The target is a DUF4276 family protein from Cyanophyceae.

Target sequence: MIRLNIIVEGETEEIFVNNTLVDYLGQFQISTSACRITTNKAKGKKGGLENYAKVENDINRWLKQQSKQDVRFTTMFDLYALPNEFPSFEQANKLSDPYRKVELLETAFASSINDNRFIPYIQLHEFESLIFTNLEEIYKSFPEYDEYKNEINQLSTECNSYPSPEWINQGVTTAPSKRLAKIIPRYDKLKTTLAPQVIQKIGLVKIREKCLHFDQWITRLERL

Starting minibinder sequence: NYLAEQKRRNALSLIRMIEENSRELREAVEAGDPEDAKLFALAVAFKSRLLKETVGRWERYSQ

Modelled complex:
């Protein structure tokens, strides 16, 4: 049985991995768990990808602690959250095609770690992109958001012009989480509660149909 | 049992999150902030429901 560790930056992704992906990948005889990346600094900030060297050191430490061939590591890091020091960051930022950009970053990340048990994945563009697969689920499944139905439908209509939810961050001020925060009050404090529930209601099948980069990642994990 | 251990680890993760949200809820109540209190109460409720389901599965996989 393959033991897969999914390295995540925050609670939202931890809940998603432990309560959605664990059960799904278990069907493929893959033992999955989330590993939350933490950078405890004197400034008191926790989580995130603020320092690539620390991220790389944590990953290398985990790989060294797990010497068995039945262990795998992957990531679920938001493209929007990557620090400037991330491998090939400047080179990737010259590309306008998000799929070429993320492939370049993932390839550079894999080369930097240099361990065949490591499978980089960078989420286009944020975890919340997956919610844009079916934004209507927010008010269909959660009656307290019915009062925002018109704003949610307008956002859904605007974003349906993109080829995929994975394209939505074409403006630097229009990241998926920022779009949600403009229409849902206190989304920044709500997301660890709302986002995992909405994703669970949408379901992996629909997300994978719309989000090809995410689908390719899950397909690769199925075959470990 | 691998599945039992996986659910046990998830339960511990959810407990940690509930403890943090409960602290945030306490702070909001003490500060007289009903909007934040409502948000953190919903977070505790959601994660408690997940925890109940997780513990039930842990019990079943342990049999």
């Amino acid at each position: 049985m393959i033991r897969l560790n999914i390295i995540v930056e925050g609670e939202t992704e931890e809940i998603f991995v432990n309560n959605t992906l664990v059960d799904y990948l278990g069907q493929f005889q893959i033992s999955t768990s989330a590993c939350r990346i933490t950078t405890n600094k004197a400034k008191g900030k926790k989580g995130g990808l603020e320092n690539y060297a620390k991220v790389e050191n944590d990953i290398n430490r985990w790989l060294k602690q797990q010497s068995k061939q039945d262990v795998r590591f992957t990531t679920m890091f938001d493209l929007y959250a990557l620090p400037n020091e991330f491998p090939s960051f400047e080179q990737a930022n010259k590309l306008s095609d998000p799929y070429r950009k993320v492939e370049l970053l993932e390839t550079a990340f894999a080369s930097s770690i240099n361990d065949n048990r490591f499978i980089p994945y960078i989420q286009l563009h944020e975890f919340e992109s997956l919610i844009f697969t079916n934004l209507e689920e927010i008010y269909k499944s959660f009656p307290e958001y019915d009062e925002y139905k018109n704003e949610i439908n307008q956002l859904s209509t605007e974003c349906n012009s993109y080829p995929s939810p994975e394209w939505i961050n074409q403006g630097v001020t229009t990241a998926p989480s920022k779009r949600l925060a403009k229409i849902i009050p206190r989304y920044d404090k709500l997301k660890t509660t709302l986002a995992p529930q909405v994703i669970q209601k949408i379901g992996l099948v629909k997300i994978r149909e719309k989000c090809l980069h995410f689908d390719q990642w899950i397909t690769r994990l199925e075959r470990l | 049992n691998y599945l039992a251990e996986q659910k046990r680890r998830n339960a511990l993760s959810l407990i940690r999150m509930i403890e943090e949200n409960s602290r945030e809820l306490r702070e909001a109540v003490e500060a007289g902030d009903p909007e934040d209190a409502k948000l953190f109460a919903l977070a505790v409720a959601f994660k408690s429901r997940l925890l109940k389901e997780t513990v039930g599965r842990w019990e079943r996989y342990s049999q």

None of these binders was made or assayed, so every structure and every effect on binding is a computed prediction.

The first variant, Y2→L + F46→L, was predicted to bind more weakly than the starting design, which stayed the reference. On the binder's first helix, Y2 had lain against target M1 and S31 and hydrogen-bonded to the T32 backbone, whereas leucine reached only M1. On the second helix, L46 kept target T193 but exchanged I15 for F142, and binder R49 lost its hydrogen bond to target Q197. The smaller side chains may have covered these surfaces less well, though the loss could not be assigned to either alone.

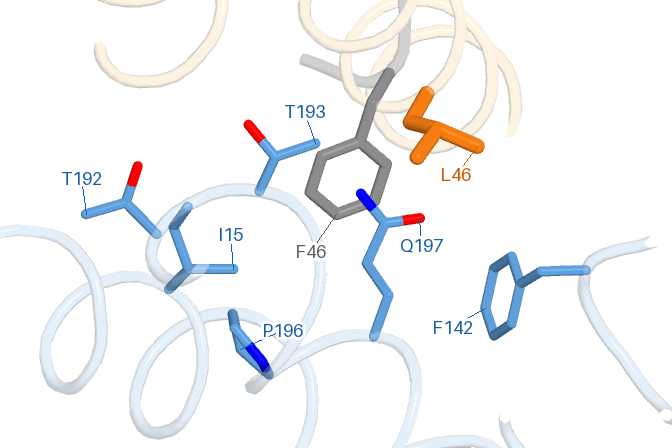
F46→L beside target I15, F142, T193 and Q197, with the old side chain in gray, the new one in orange and target residues in blue. Only one of the repeated predictions is pictured each time, with dashes for its possible hydrogen bonds; the discussion ignores those that don't recur across predictions.

F46→K + R57→V was expected to hurt badly. The variant could not be placed on the target with any confidence, so there were no new contacts to interpret. Binder F46 had rested on target I15, T193 and Q197, and R57 had formed a salt bridge with target D23. Putting a charge on a packing surface while removing an ion pair was plausibly costly at both sites.

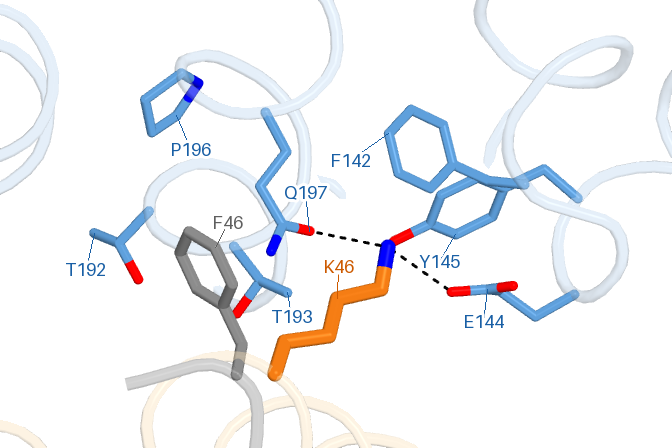
F46→K with target F142, Y145, T193 and Q197.

By the score, Y2→F + L50→R was far inferior. Without the hydroxyl, F2 kept target M1 and S31 but made no hydrogen bond to T32. Binder L50 had only grazed target I15 and N19, while arginine lay against N19 and bonded to Q197 and Q200. Meanwhile, binder N10 lost its bond to N19 and R49 its bond to Q197, so the arginine may have been competing with its own neighbors for partners.

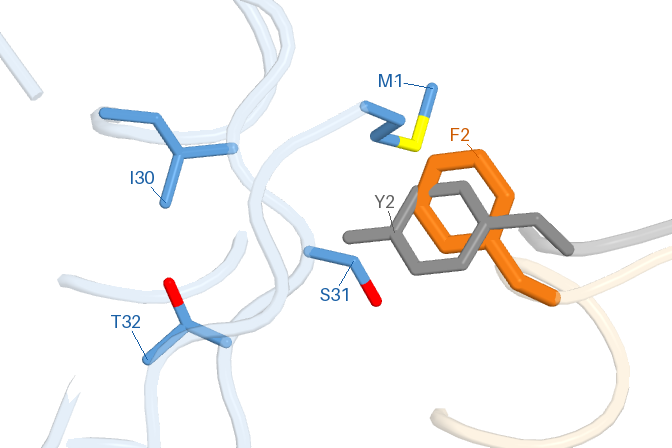
Y2→F with target M1, I30, S31 and T32.

Much weaker binding was predicted for S13→N + L50→T. Binder S13 had hydrogen-bonded to target E14, but the longer asparagine only brushed E14 and N18. T50 found a bond to target Q197, yet binder M17 came away from E14, and binder D36 and L39 lost their contacts with target K189 and R186, respectively. One local gain apparently did not cover losses spread along both helices.

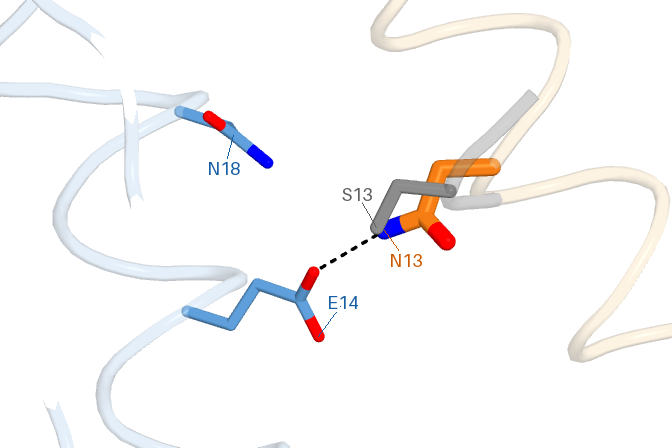
S13→N with target E14 and N18.

Y2→F + Q6→H was superior by the score and became the reference. The binder shifted, and F2 now spread over target M1, G26, I30 and S31, a patch whose nonpolar parts suit a phenyl ring. Binder Q6 had touched target V22 and bonded to the T32 backbone; histidine kept V22 and both packed against and hydrogen-bonded to N18. Binder L3 settled onto V22 and G26, and K7 reached the N18 backbone, although the bond from binder S13 to target E14 was lost. Since Y2→F had also appeared in a much poorer variant, its partner mutation evidently mattered, with H6 perhaps supporting the new pose.

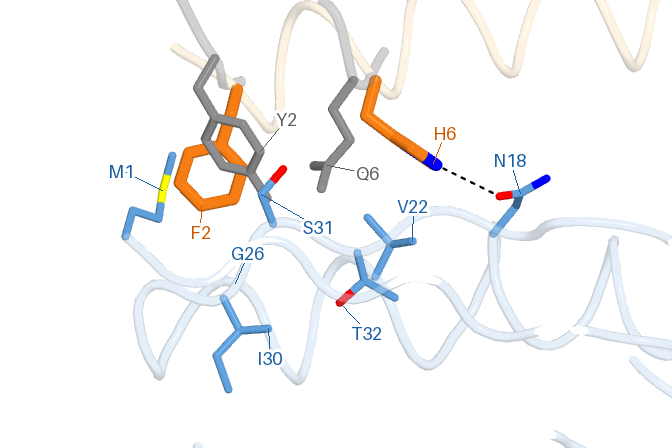
Y2→F + Q6→H with target M1, N18, V22, G26, I30 and S31.

S13→H + E53→S left predicted binding about the same, and neither mutation was kept. In the shifted pose, binder position 13 hardly reached target E14 with either side chain. Binder E53 had paired with target K201, while serine had no lasting partner. That salt bridge may have been worth little, as is common for exposed ion pairs, or small adjustments along the second helix may have offset its loss.

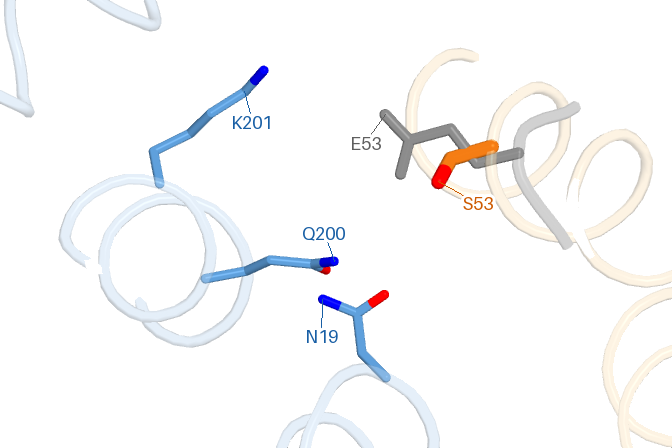
E53→S with target N19, Q200 and K201.

For N10→K + F46→Y, the prediction was a large drop in binding, with no reliable bound arrangement. In the reference, binder N10 lay against target N18, and F46 sat among target F142, E144, Y145 and T193. A hydroxyl could be hard to accommodate there, and lysine might fit poorly beside N18, but without a trustworthy structure both remained guesses.

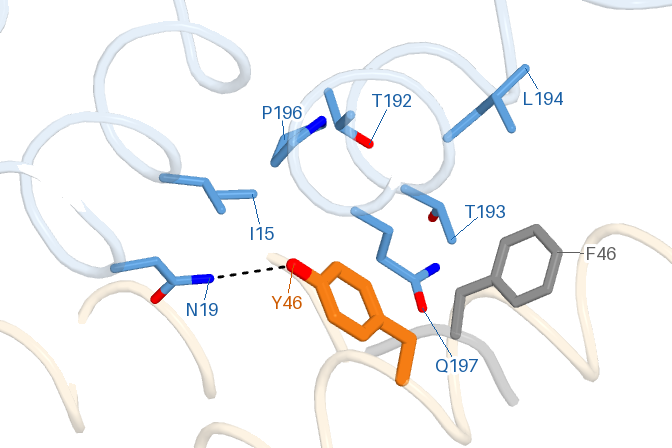
F46→Y with target I15, T193, L194 and Q197.

F2→Y + N10→S was roughly level with the reference by the score and was not adopted. Tyrosine kept target M1 and S31, lost G26, and replaced packing on I30 with a hydrogen bond to its backbone. Serine at binder position 10 scarcely touched target N18, where asparagine had packed. This suggested that either aromatic ring could serve at position 2, and that N10 had been contributing little.

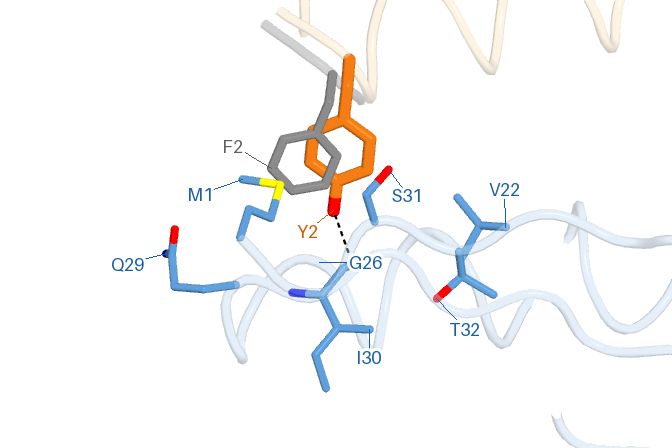
F2→Y with target M1, G26, I30 and S31.

The variant F2→Y + K7→Q + Y61→W was predicted to bind far more weakly. Binder K7 had formed a salt bridge with target D23 and a bond to the N18 backbone, and binder Y61 had packed on and hydrogen-bonded to D23. The pose moved, and none of the new side chains held a steady contact, even Y2 leaving the patch F2 had covered. Because tyrosine had just been tolerated there, the likelier cause was stripping D23 of a positive charge and a hydroxyl together.

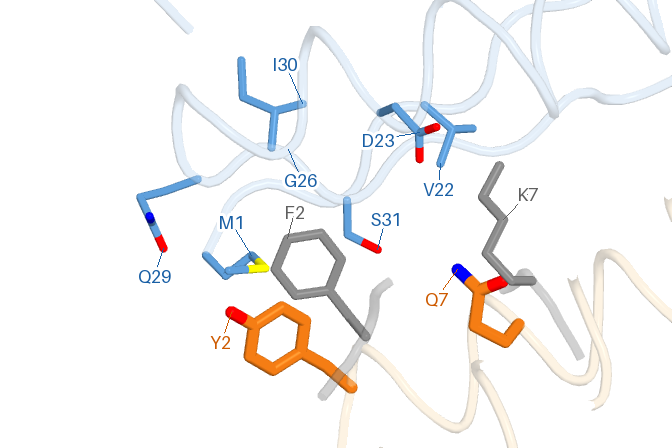
F2→Y + K7→Q with target M1, V22, D23, G26 and I30.

F2→M + L50→Q came out far inferior by the score. Methionine retained target M1 and S31 but not G26 or I30, and binder L3 also slipped off G26. Q50 lay against target Q197 much as leucine had. A flexible chain may have been a poor substitute for the flat ring, but these modest contact changes did not explain so large a drop.

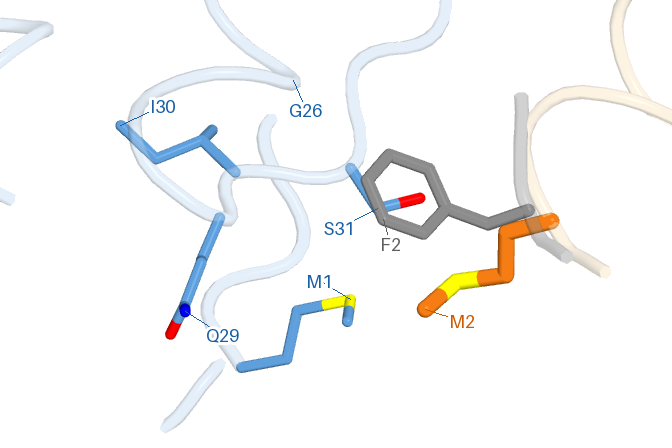
F2→M with target M1, G26, I30 and S31.

K7→R + M17→K was expected to hurt binding. Arginine preserved the links of binder K7 to target D23 and the N18 backbone and added a bond to the N19 backbone. Lysine, like M17, lay on target E11 and I15, and it also paired with E14. The contacts alone therefore did not account for the result. One possibility was that removing water from a charged group near I15 cost more than the new salt bridge returned.

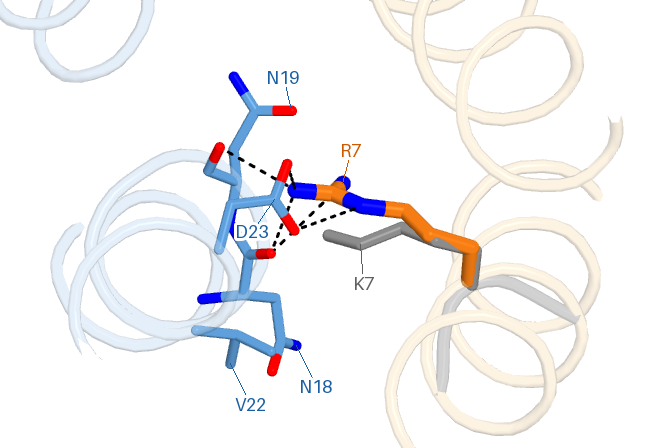
K7→R with target N18, N19, V22 and D23.

Tighter binding was predicted for N10→F + L39→A, and both mutations were carried forward. Where binder N10 had touched only target N18, the ring extended across N18 and N19. Binder L39 had contacted target R186, K189 and L190, and alanine kept just R186, but binder D36 and F40 now packed on K189. Binder R57 also gained a hydrogen bond to N19. A larger surface on the first helix and less bulk on the second may together have let the binder seat more closely.

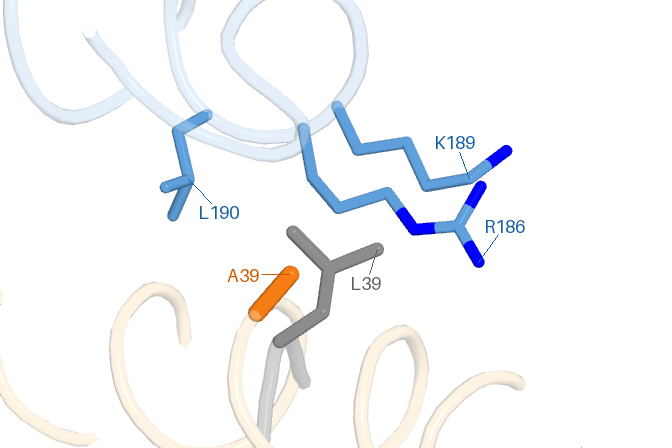
L39→A with target R186, K189 and L190.

A45→L + F46→M + G56→E was expected to help and became the new reference. Binder A45 had made no steady contact, whereas leucine reached target E144. M46 gave up the contact F46 had made with E144, kept target F142, Y145 and T193, and added L194, suggesting that an unbranched nonpolar chain could follow this surface well. Binder K47 gained a bond to target T192. Position 56 stayed clear of the target, so any benefit there was probably indirect, perhaps from replacing a glycine within a helix.

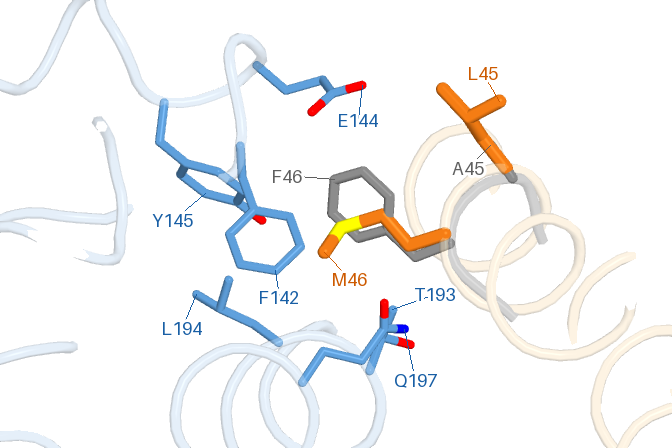
F46→M + A45→L with target F142, E144, Y145, T193 and L194.

With F10→L + R57→Y, the design was predicted to bind much more weakly. Binder F10 had by now come to cover target I15 as well as N18 and N19, and leucine fell short of I15. R57 had bonded to both the side chain and backbone of target N19 and paired with D23, while tyrosine held neither. Binder H6 and K7 also let go of N18, with H6 turning to target S31 and T32. The whole network around N18, N19 and D23 seemed to have loosened.

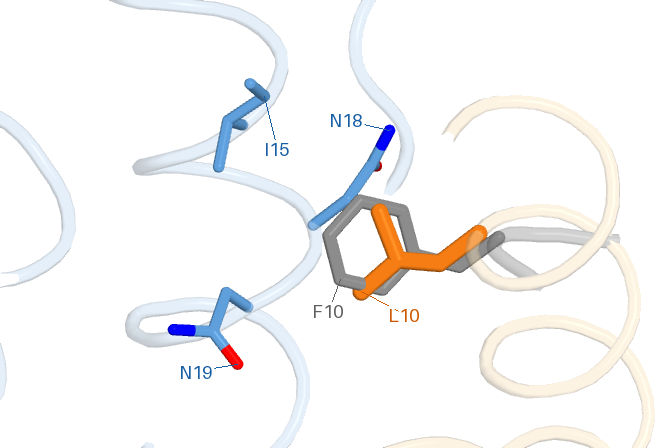
F10→L with target I15, N18 and N19.

No appreciable change was expected from F2→Y + H6→N + S22→A, so the reference stood. Tyrosine traded target M1, G26 and I30 for packing and a backbone hydrogen bond at T32, while keeping S31. Asparagine preserved the bond from binder position 6 to target N18 and the contact with V22, suggesting that these mattered more than the histidine ring itself. Binder position 22 had no regular contact with the target before or after.

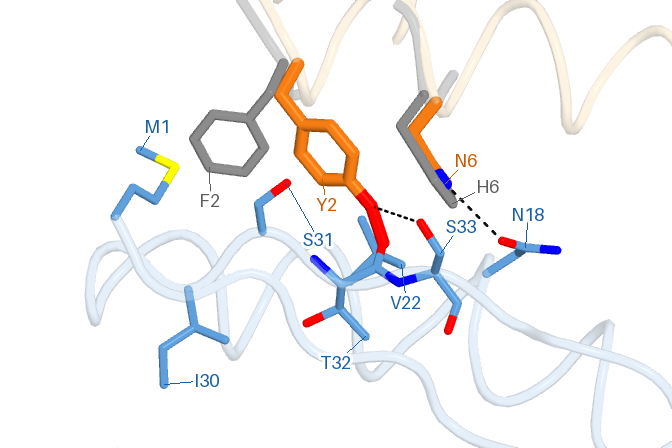
F2→Y + H6→N with target M1, N18, V22, S31 and T32.

F40→I + L50→F was inferior to the reference by the score. Isoleucine touched target K189, as binder F40 had. F50 went well beyond the contact of leucine with target Q197, reaching I15, N19, T193 and P196. However, binder M46 lost target L194, K47 lost its bond to T193, and D36 no longer packed on K189. The larger ring may have propped the second helix away from contacts it already had.

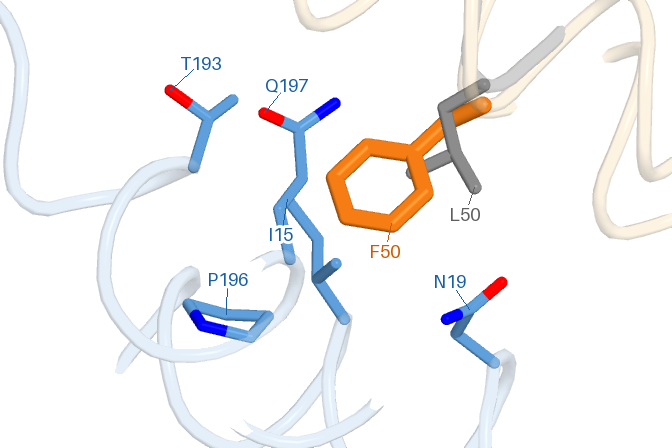
L50→F with target I15, N19, T193, P196 and Q197.

The best design overall thus carried Y2→F + Q6→H + N10→F + L39→A + A45→L + F46→M + G56→E. It was far superior to the start by the score, and its interface was modelled with confidence.

Final sequence: NFLAEHKRRFALSLIRMIEENSRELREAVEAGDPEDAKAFALAVLMKSRLLKETVERWERYSQ

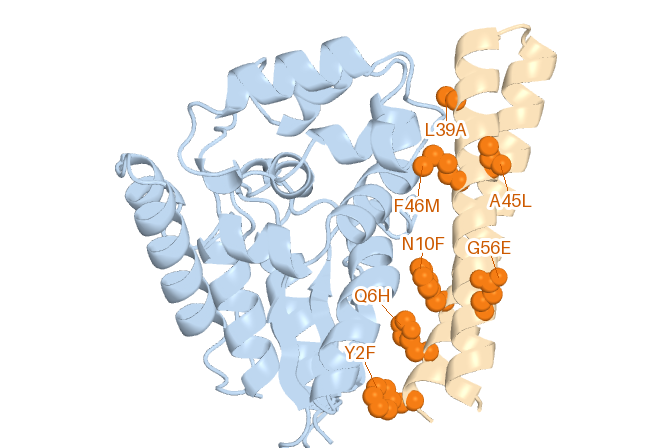
The final complex, with the target in pale blue, the binder in pale orange and side chains that differ from the start as orange spheres.

Because mutations always came in groups, the preferences at single positions remained inferences. On the binder's first helix, the predictions favored an aromatic ring at position 2 near target M1 and S31, a hydrogen-bonding histidine or asparagine at 6 for target N18, and phenylalanine at 10 across target I15, N18 and N19. They also favored keeping binder K7, R57 and Y61 around target D23, and M17 over target E11 and I15.

On the second helix, the predictions favored nonpolar packing, with binder M46 against target F142, Y145, T193 and L194, L42 and L45 by target E144, and a small residue at 39 facing target R186. Binder D33 and D36 supplied negative charge for R186, while K47 and R49 paired with target E11 and E144, respectively. The changes to avoid were those seen only in poorer variants: a nonaromatic residue at binder position 2, lysine at 10 or 17, leucine, lysine or tyrosine at 46, any tested replacement of L50, and loss of the side chains that held target D23.